# Nanobody Mutations Against an N-Acetyltransferase Domain Protein

Our target was an N-acetyltransferase domain-containing protein from Gammaproteobacteria.

Target sequence: MAEMEFRAKDGNSYTIKIDDKGERIEVFLQGVNLGHILLERRCDPPIEPEHFYINDLALNKYRGKGLGEAALLFHINQFGVPILAAREHGPKREDGSHLIDDGVPFIRRMREKGIVCPEPEERD

Starting nanobody, numbered sequentially: EVQLQASGGGLVQAGGSLRLSCAASRSIIMLKSLGWYRQAPGKQRELVASINLYSRTYYPDSVKGRFAISRDNAENTVYLQMNSLKPEDTAVYYCNTEDVDGDEFWGQGTQVTVSS

Structure prediction before any mutation:
């Protein structure tokens, strides 16, 4: 278990905890669990090198505080492994249900910042 | 928006060591890269060490094997360990960061003087 303190712009200090496998990130305020990010470590060479894939985002209630961004940056700092997520406009199905509507703007911003890998460009 | 305070410079004899520190005003895990540059009088500023968000380091040949960059996320501080110092390492040393939005921030310099 790795953990760090993150002071958000709201003046609060949040605790971000990551399990030893890097598959569960949890965020706390004063001991209260505010939510989580679940990831799956994947490796499919030569097609996909080692990465973590975001399966679940449950921090939506606390948007605008930078918690998701800080959590993913901490994860990268701890594991040194790229983070991928579902395509923004993929097939209509419930895959990692918390990512469908509320996760799209967050993942878009993380891609713009280079924190989450870009969507594959496979139209050639 | 990131304020950087560099310290740890001074006068040292050739072959000696110094450790530079750069304290950041906010969490350094939020920064895409951190680095140290130096500038001697009449010369262009040059990169001497960097560390990215994946903890990968870079050093030019002039300092490789002698300088080591590191960071302490809990203290929001970046370090430059300088060993086997030479008179040509004499310069003002600056720390620099780039955030995830691509904005750069610079600290004030700290003087390092290496005497023979």
């Amino acid at each position: 278990m790795a953990e760090m303190e993150f002071r958000a712009k709201d003046g609060n200090s949040y605790t971000i905890k990551i399990d030893d496998k890097g598959e569960r990130i949890e965020v706390f305020l004063q001991g209260v669990n505010l939510g989580h990010i679940l990831l799956e470590r994947r490796c499919d060479p030569p097609i996909e090198p080692e990465h973590f894939y975001i399966n679940d985002l449950a921090l939506n209630k606390y948007r605008g505080k930078g918690l998701g961004e800080a959590a993913l940056l901490f994860h990268i700092n701890q594991f040194g492994v790229p983070i991928l997520a579902a395509r923004e406009h993929g097939p209509k199905r419930e895959d990692g249900s918390h990512l469908i509507d509320d996760g799209v703007p967050f993942i878009r911003r993380m891609r713009e910042k280079g924190i989450v890998c870009p969507e594959p460009e496979e139209r050639d | 928006e990131v304020q950087l305070q560099a310290s740890g410079g001074g006068l040292v004899q050739a072959g000696g060591s110094l450790r530079l520190s750069c304290a950041a005003s906010r969490s350094i895990i939020m920064l895409k890269s951190l680095g140290w540059y130096r500038q001697a009088p009449g010369k262009q500023r040059e990169l001497v060490a960097s560390i990215n968000l994946y903890s990968r380091t870079y050093y030019p040949d002039s300092v490789k094997g002698r300088f080591a960059i590191s960071r302490d996320n809990a203290e929001n501080t970046v370090y430059l360990q300088m060993n086997s110092l030479k008179p040509e390492d004499t310069a003002v040393y600056y720390c620099n960061t780039e955030d995830v939005d691509g904005d750069e921030f610079w600290g004030q310099g700290t003087q390092v003087t290496v005497s023979s």

Every structure and binding effect here was predicted from modelled interfaces, and none was measured.

## Step 1: V100T

Against the starting design, the V100T variant won on predicted affinity by a wide margin. In our CDR3, Val100 had packed against the target's Leu73, Lys113 and Ile115. Threonine kept that packing and added hydrogen bonds to the target's Glu69 and Lys113, while our Lys32 gained one to the Lys113 backbone.

Think of threonine as valine with a methyl swapped for a hydroxyl. That probably suited a greasy patch bordered by charges. This variant became the incumbent, the design to beat.

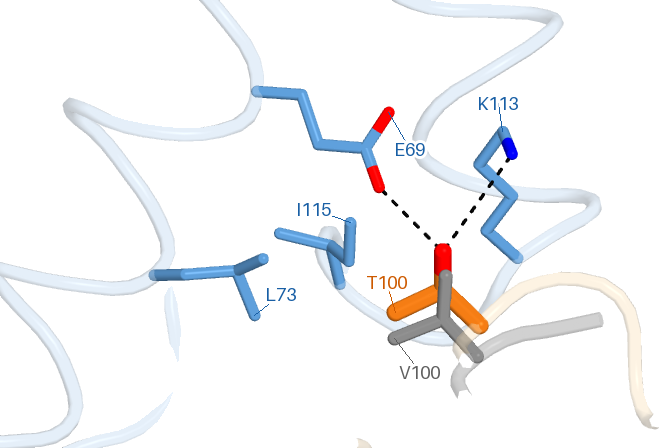
V100T beside the target's Glu69, Leu73, Lys113 and Ile115, with the old side chain gray, the new one orange and target residues blue. In every panel, a dashed line is a polar contact in that particular model; the text goes by what most predictions agree on, which may be fewer bonds.

## Step 2: K32R + Y54L + D101T

For K32R + Y54L + D101T, computed binding was greatly weakened relative to the incumbent. Besides changing Lys32, this removed our Asp101 salt bridge to the target's Lys113. It also replaced our CDR2 Tyr54, which had lain against the target's Ile76, Gly80, Val81 and Pro82. No reliable pose emerged, and we could not apportion blame.

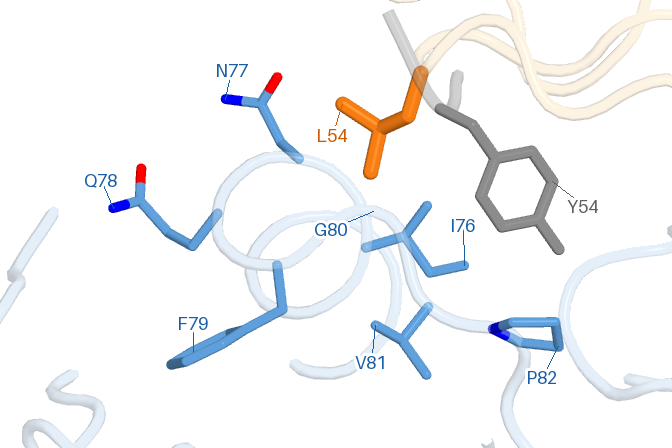
Y54L beside the target's Ile76 through Pro82.

## Step 3: I29V + S55G

With I29V + S55G, the target was expected to be held more tightly. In our CDR1, Val29 kept isoleucine's contacts with the target's Met4, Phe74 and Asn77, and added Leu73. Our Ser55 had only grazed Asn77, and glycine made no lasting contact. Perhaps valine seated better, or glycine eased the loop. Both mutations entered the incumbent.

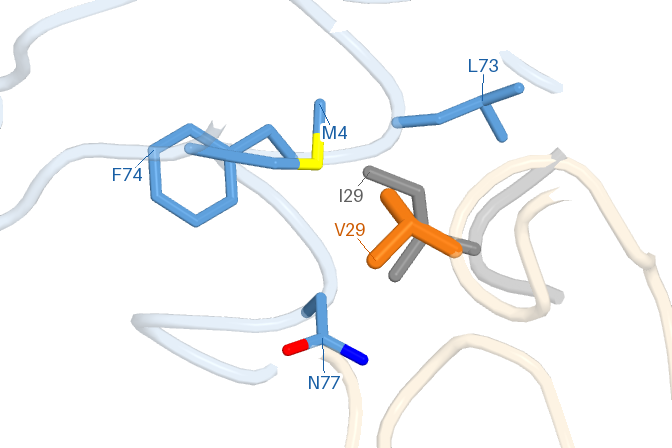
I29V among the target's Met4, Leu73, Phe74 and Asn77.

## Step 4: Y54F

Predicted binding strength for Y54F seemed far lower than for the incumbent. Notice how little changed: our ring remained, and only its hydroxyl went. Yet the model could no longer place the nanobody with confidence. Tyr54 had shown packing around the target's Gly80 to Pro82 but no hydrogen bond, so the contacts left this unexplained.

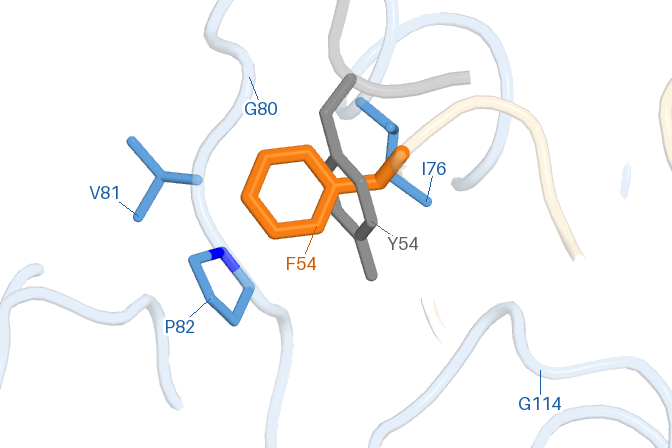
Y54F near the target's Ile76, Gly80, Val81 and Pro82.

## Step 5: S27Y + V29L + Y54N

Against the incumbent, S27Y + V29L + Y54N likely lost heavily on binding. A large ring replaced our Ser27, which had just brushed the target's Met4. Our well-packed position 29 grew, and position 54 lost its ring. Either crowding or lost packing might have contributed, but we had no trustworthy pose to inspect.

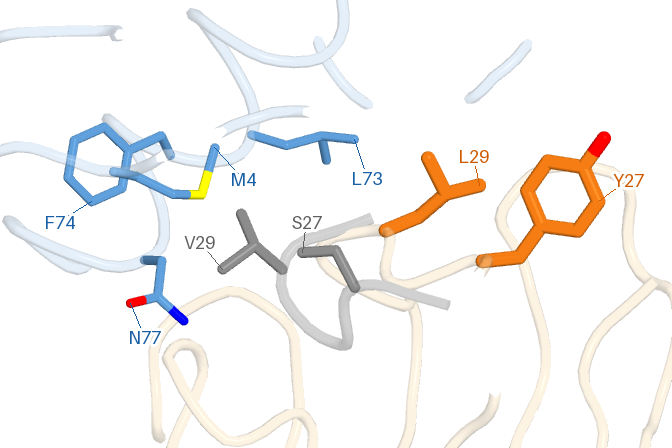
V29L and S27Y, laid onto the earlier design's pose, near the target's Met4, Leu73, Phe74 and Asn77.

## Step 6: L53V

L53V gave a much worse predicted binder. Like leucine, our Val53 packed against the target's Ile76, but things moved elsewhere. Our framework Arg71 gained a hydrogen bond to the target's Asn77, while our Val29 lost touch with Asn77 and our Lys32 lost its backbone bond. The shorter side chain may have shifted how the nanobody sat.

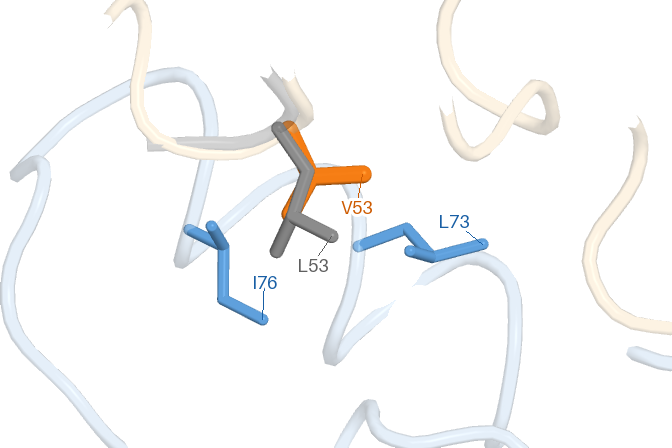
L53V beside the target's Leu73 and Ile76.

## Step 7: K32Y + L53V + T100L

Against the incumbent, the K32Y + L53V + T100L variant lost badly on modelled affinity, and its placement was uncertain. It repeated the shortening at our position 53, replaced Lys32 with a ring, and removed the hydroxyl that had bonded to the target's Glu69. Any of these could have mattered.

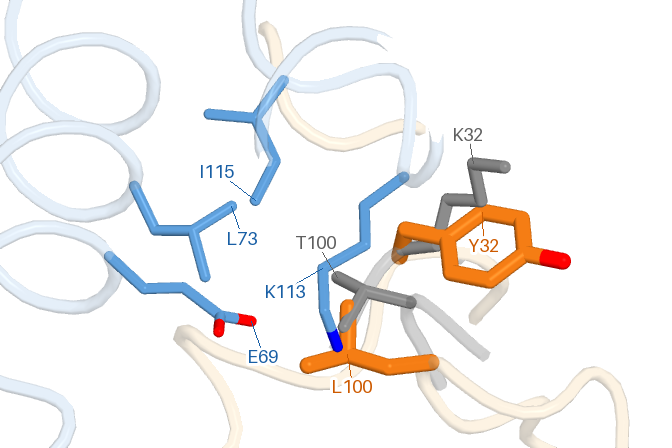
T100L and K32Y, laid onto the earlier design's pose, near the target's Glu69, Leu73, Lys113 and Ile115.

## Step 8: L53V + Y54F

For L53V + Y54F, the prediction was sharply weakened binding, with no dependable pose. Both of our original residues had packed on the target's Ile76. Each mutation had fared poorly alone, and pairing them rescued nothing.

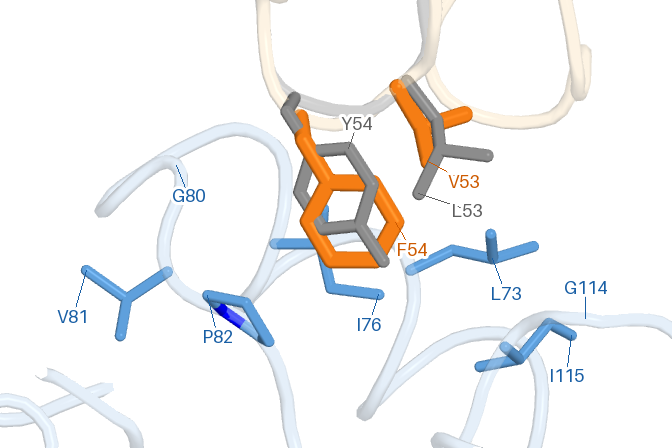
Y54F and L53V near the target's Leu73, Ile76 and Gly80 through Pro82.

## Step 9: M30D + T100F

Had we adopted M30D + T100F, the predicted hold on the target would have been far weaker. Our Met30 had rested on the target's Phe6, Glu69, Ala70 and Leu73. Aspartate would bring a negative charge to that mostly nonpolar patch, close to a glutamate, while phenylalanine would trade our Thr100 hydroxyl for bulk. Without a credible pose, both explanations remained guesses.

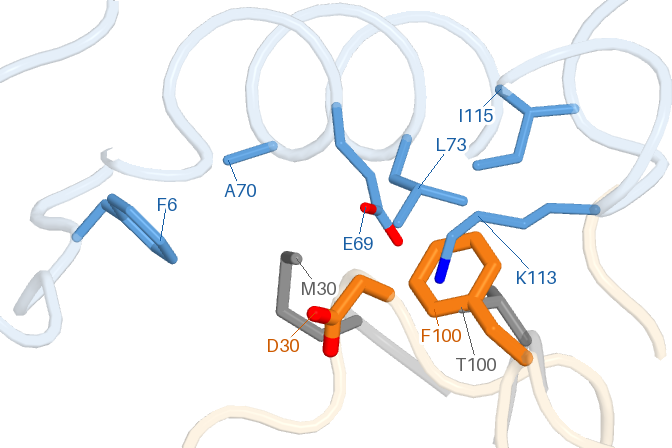
T100F and M30D, laid onto the earlier design's pose, near the target's Phe6, Glu69, Ala70, Leu73 and Lys113.

## Step 10: Y54L + D101L

Computed binding strength for Y54L + D101L fell far below the incumbent's. We lost the ring at position 54 and the charge that had paired with the target's Lys113. No convincing complex formed in the model, and the salt bridge's own worth stayed unknown.

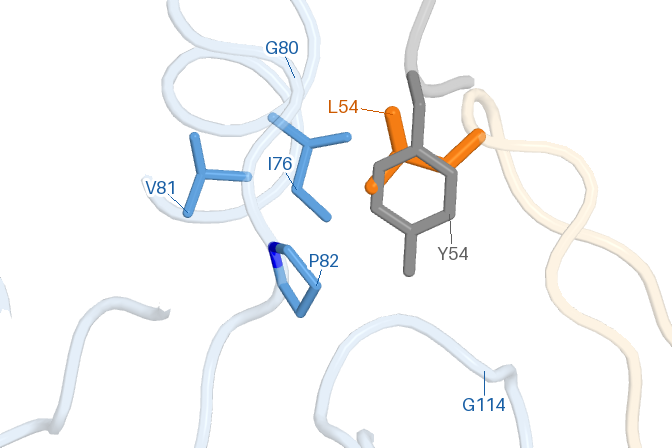
Y54L beside the target's Ile76, Gly80, Val81 and Pro82.

## Step 11: Y54L

By itself, Y54L likely lost to the incumbent on binding, and by a long way. This time we had a pose. Our Leu54 still touched the target's Gly80, Val81 and Pro82, but no longer Ile76. Tyrosine apparently bridged helix and loop better, although the phenylalanine result had warned us that a ring alone was not enough.

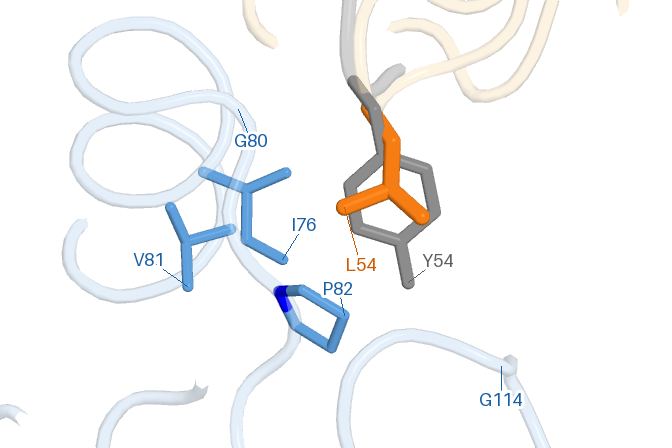
Y54L with the target's Ile76, Gly80, Val81, Pro82 and Gly114.

## Step 12: T100I

T100I came out as a much worse binder in the prediction. Our Ile100 still packed on the target's Lys113 and Ile115, but lost both Leu73 and the hydrogen bond to Glu69. Our Lys32 lost its backbone bond too. As with the original valine, branching without a hydroxyl seemed a poorer fit.

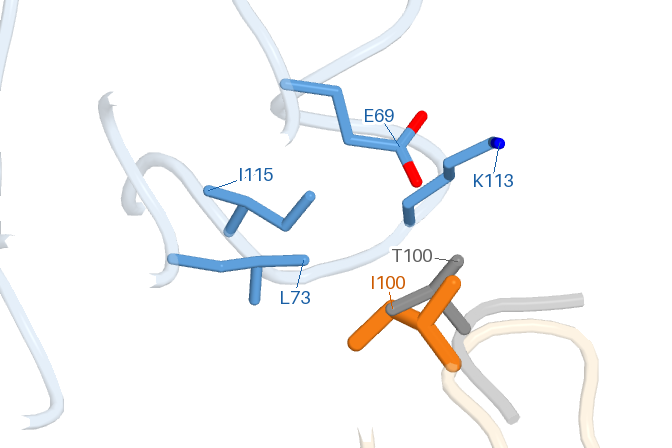
T100I among the target's Glu69, Leu73, Lys113 and Ile115.

## Step 13: K32L + Y54H + T100G

The K32L + Y54H + T100G variant trailed the incumbent greatly on predicted affinity. Leucine could not supply our lysine's hydrogen bond, histidine offered a smaller ring, and glycine left no side chain to meet the target's Glu69 or Leu73. The pose was too uncertain to separate these effects.

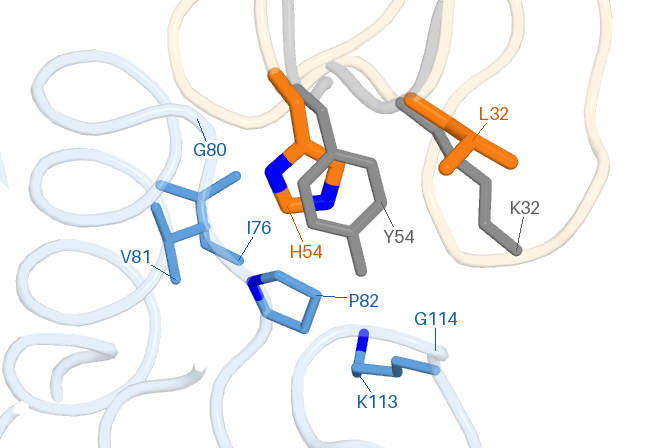
Y54H and K32L, laid onto the earlier design's pose, near the target's Ile76, Gly80 through Pro82, and Lys113.

## Step 14: T100N

With T100N, computed binding was markedly weakened, and no reliable pose remained. Asparagine can form hydrogen bonds, so polarity alone did not seem sufficient at our position 100. Presumably threonine's compact shape both aimed its hydroxyl at the target's Glu69 and packed against Leu73 and Ile115.

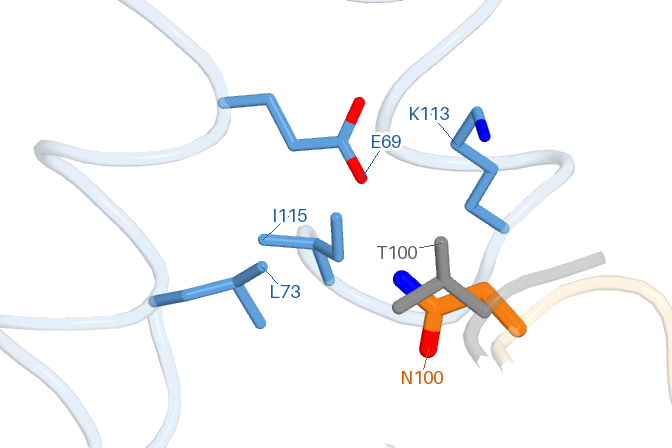
T100N, laid onto the earlier design's pose, near the target's Glu69, Leu73, Lys113 and Ile115.

## Step 15: V29Y + Y54I

With V29Y + Y54I, the target was expected to be held much more weakly. Tyrosine may have been too large for our valine's place among the target's Met4, Leu73 and Phe74. But our Tyr54 was gone as well, and the model settled on no firm arrangement.

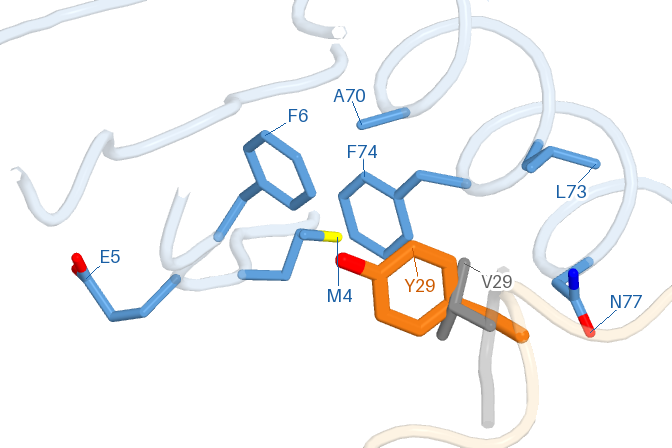
V29Y near the target's Met4, Phe6, Leu73, Phe74 and Asn77.

## Step 16: K32Q

Modelled binding strength for K32Q seemed far below the incumbent's. In our CDR1, Lys32 had hydrogen-bonded to the backbone of the target's Lys113, whereas glutamine hardly reached that residue. Lysine's length, its charge or both may have mattered.

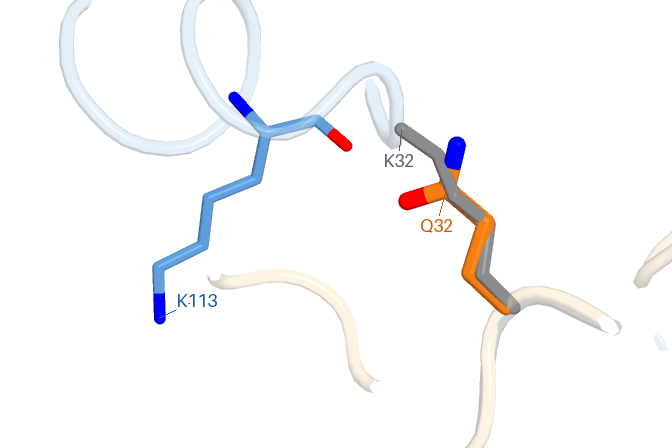
K32Q beside the target's Lys113.

## Step 17: L53E + Y54W + T100I

Against the incumbent, L53E + Y54W + T100I likely lost a great deal of binding. It put a charge where our leucine had met the target's Ile76, enlarged our neighboring ring, and repeated T100I, already costly alone. With no believable pose, we learned little about glutamate or tryptophan individually.

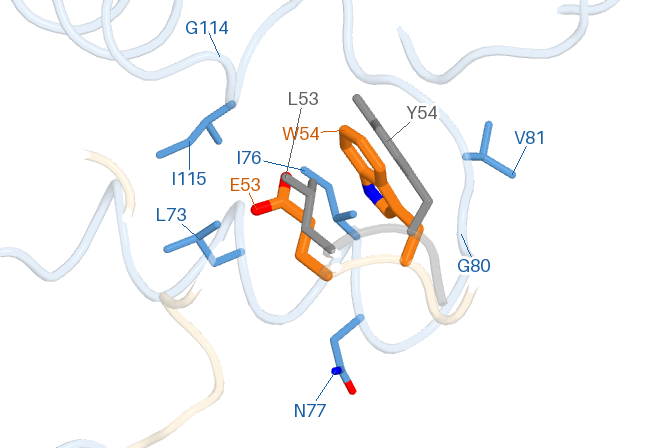
Y54W and L53E, laid onto the earlier design's pose, near the target's Leu73, Ile76, Gly80 and Val81.

## Step 18: S27T + L31F + Y58N

S27T + L31F + Y58N gave a better predicted binder, and became the incumbent. The contacts did not tell us why. Our Thr27 skimmed the target's Met4 as serine had, and our positions 31 and 58 made no steady contact before or after. An effect on loop shape was possible.

Our Lys32 even lost its backbone hydrogen bond, so that bond alone probably did not account for the K32Q result.

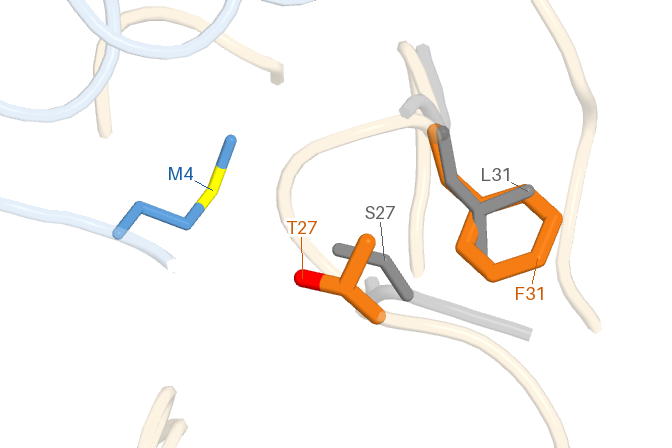
S27T and L31F, with the target's Met4.

## Step 19: L53V + Y54F

Against the new incumbent, the L53V + Y54F variant again lost heavily on predicted affinity. Both new residues packed on the target's Ile76, and our Phe54 kept Gly80 and Pro82 but lost Val81. Our Thr100 regained a hydrogen bond to the target's Lys113, which did not compensate. Looser CDR2 packing may have contributed.

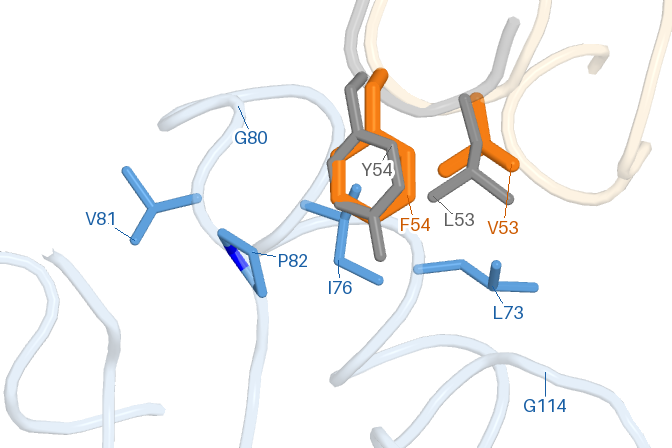
Y54F and L53V beside the target's Ile76, Gly80, Val81 and Pro82.

## The resulting design

The best design came from step 18 and carried S27T + I29V + L31F + S55G + Y58N + V100T. Its modelled interface was confident, and its predicted binding was far better than the start's.

Its sequence: EVQLQASGGGLVQAGGSLRLSCAASRTIVMFKSLGWYRQAPGKQRELVASINLYGRTNYPDSVKGRFAISRDNAENTVYLQMNSLKPEDTAVYYCNTEDTDGDEFWGQGTQVTVSS

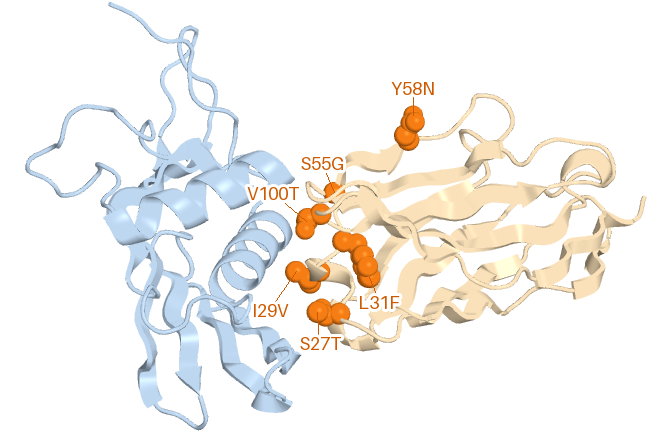
The whole final complex, with the target pale blue, the binder pale orange and side chains that differ from the start as orange spheres.

## What this target wanted

So what did the predictions favor? In our CDR1, it was nonpolar packing: compact Val29 against the target's Met4, Leu73 and Phe74, and Met30 against Phe6, Ala70 and Leu73. In our CDR2, it was Leu53 on the target's Ile76, and Tyr54, hydroxyl included, stretching from Ile76 to Pro82.

In our CDR3, the predictions favored threonine at position 100, small and branched, with a hydroxyl for the target's Glu69. Our Asp101 paired with the target's Lys113 and our framework Asn73 bonded to its Asn77, though neither was tested alone.

The predictions argued against shortening our Leu53, exchanging Lys32 for glutamine, or replacing Tyr54 or Thr100, even with close relatives. Bulk at position 29 and charge at 30 or 53 also looked unpromising, but those came only in combination with other mutations.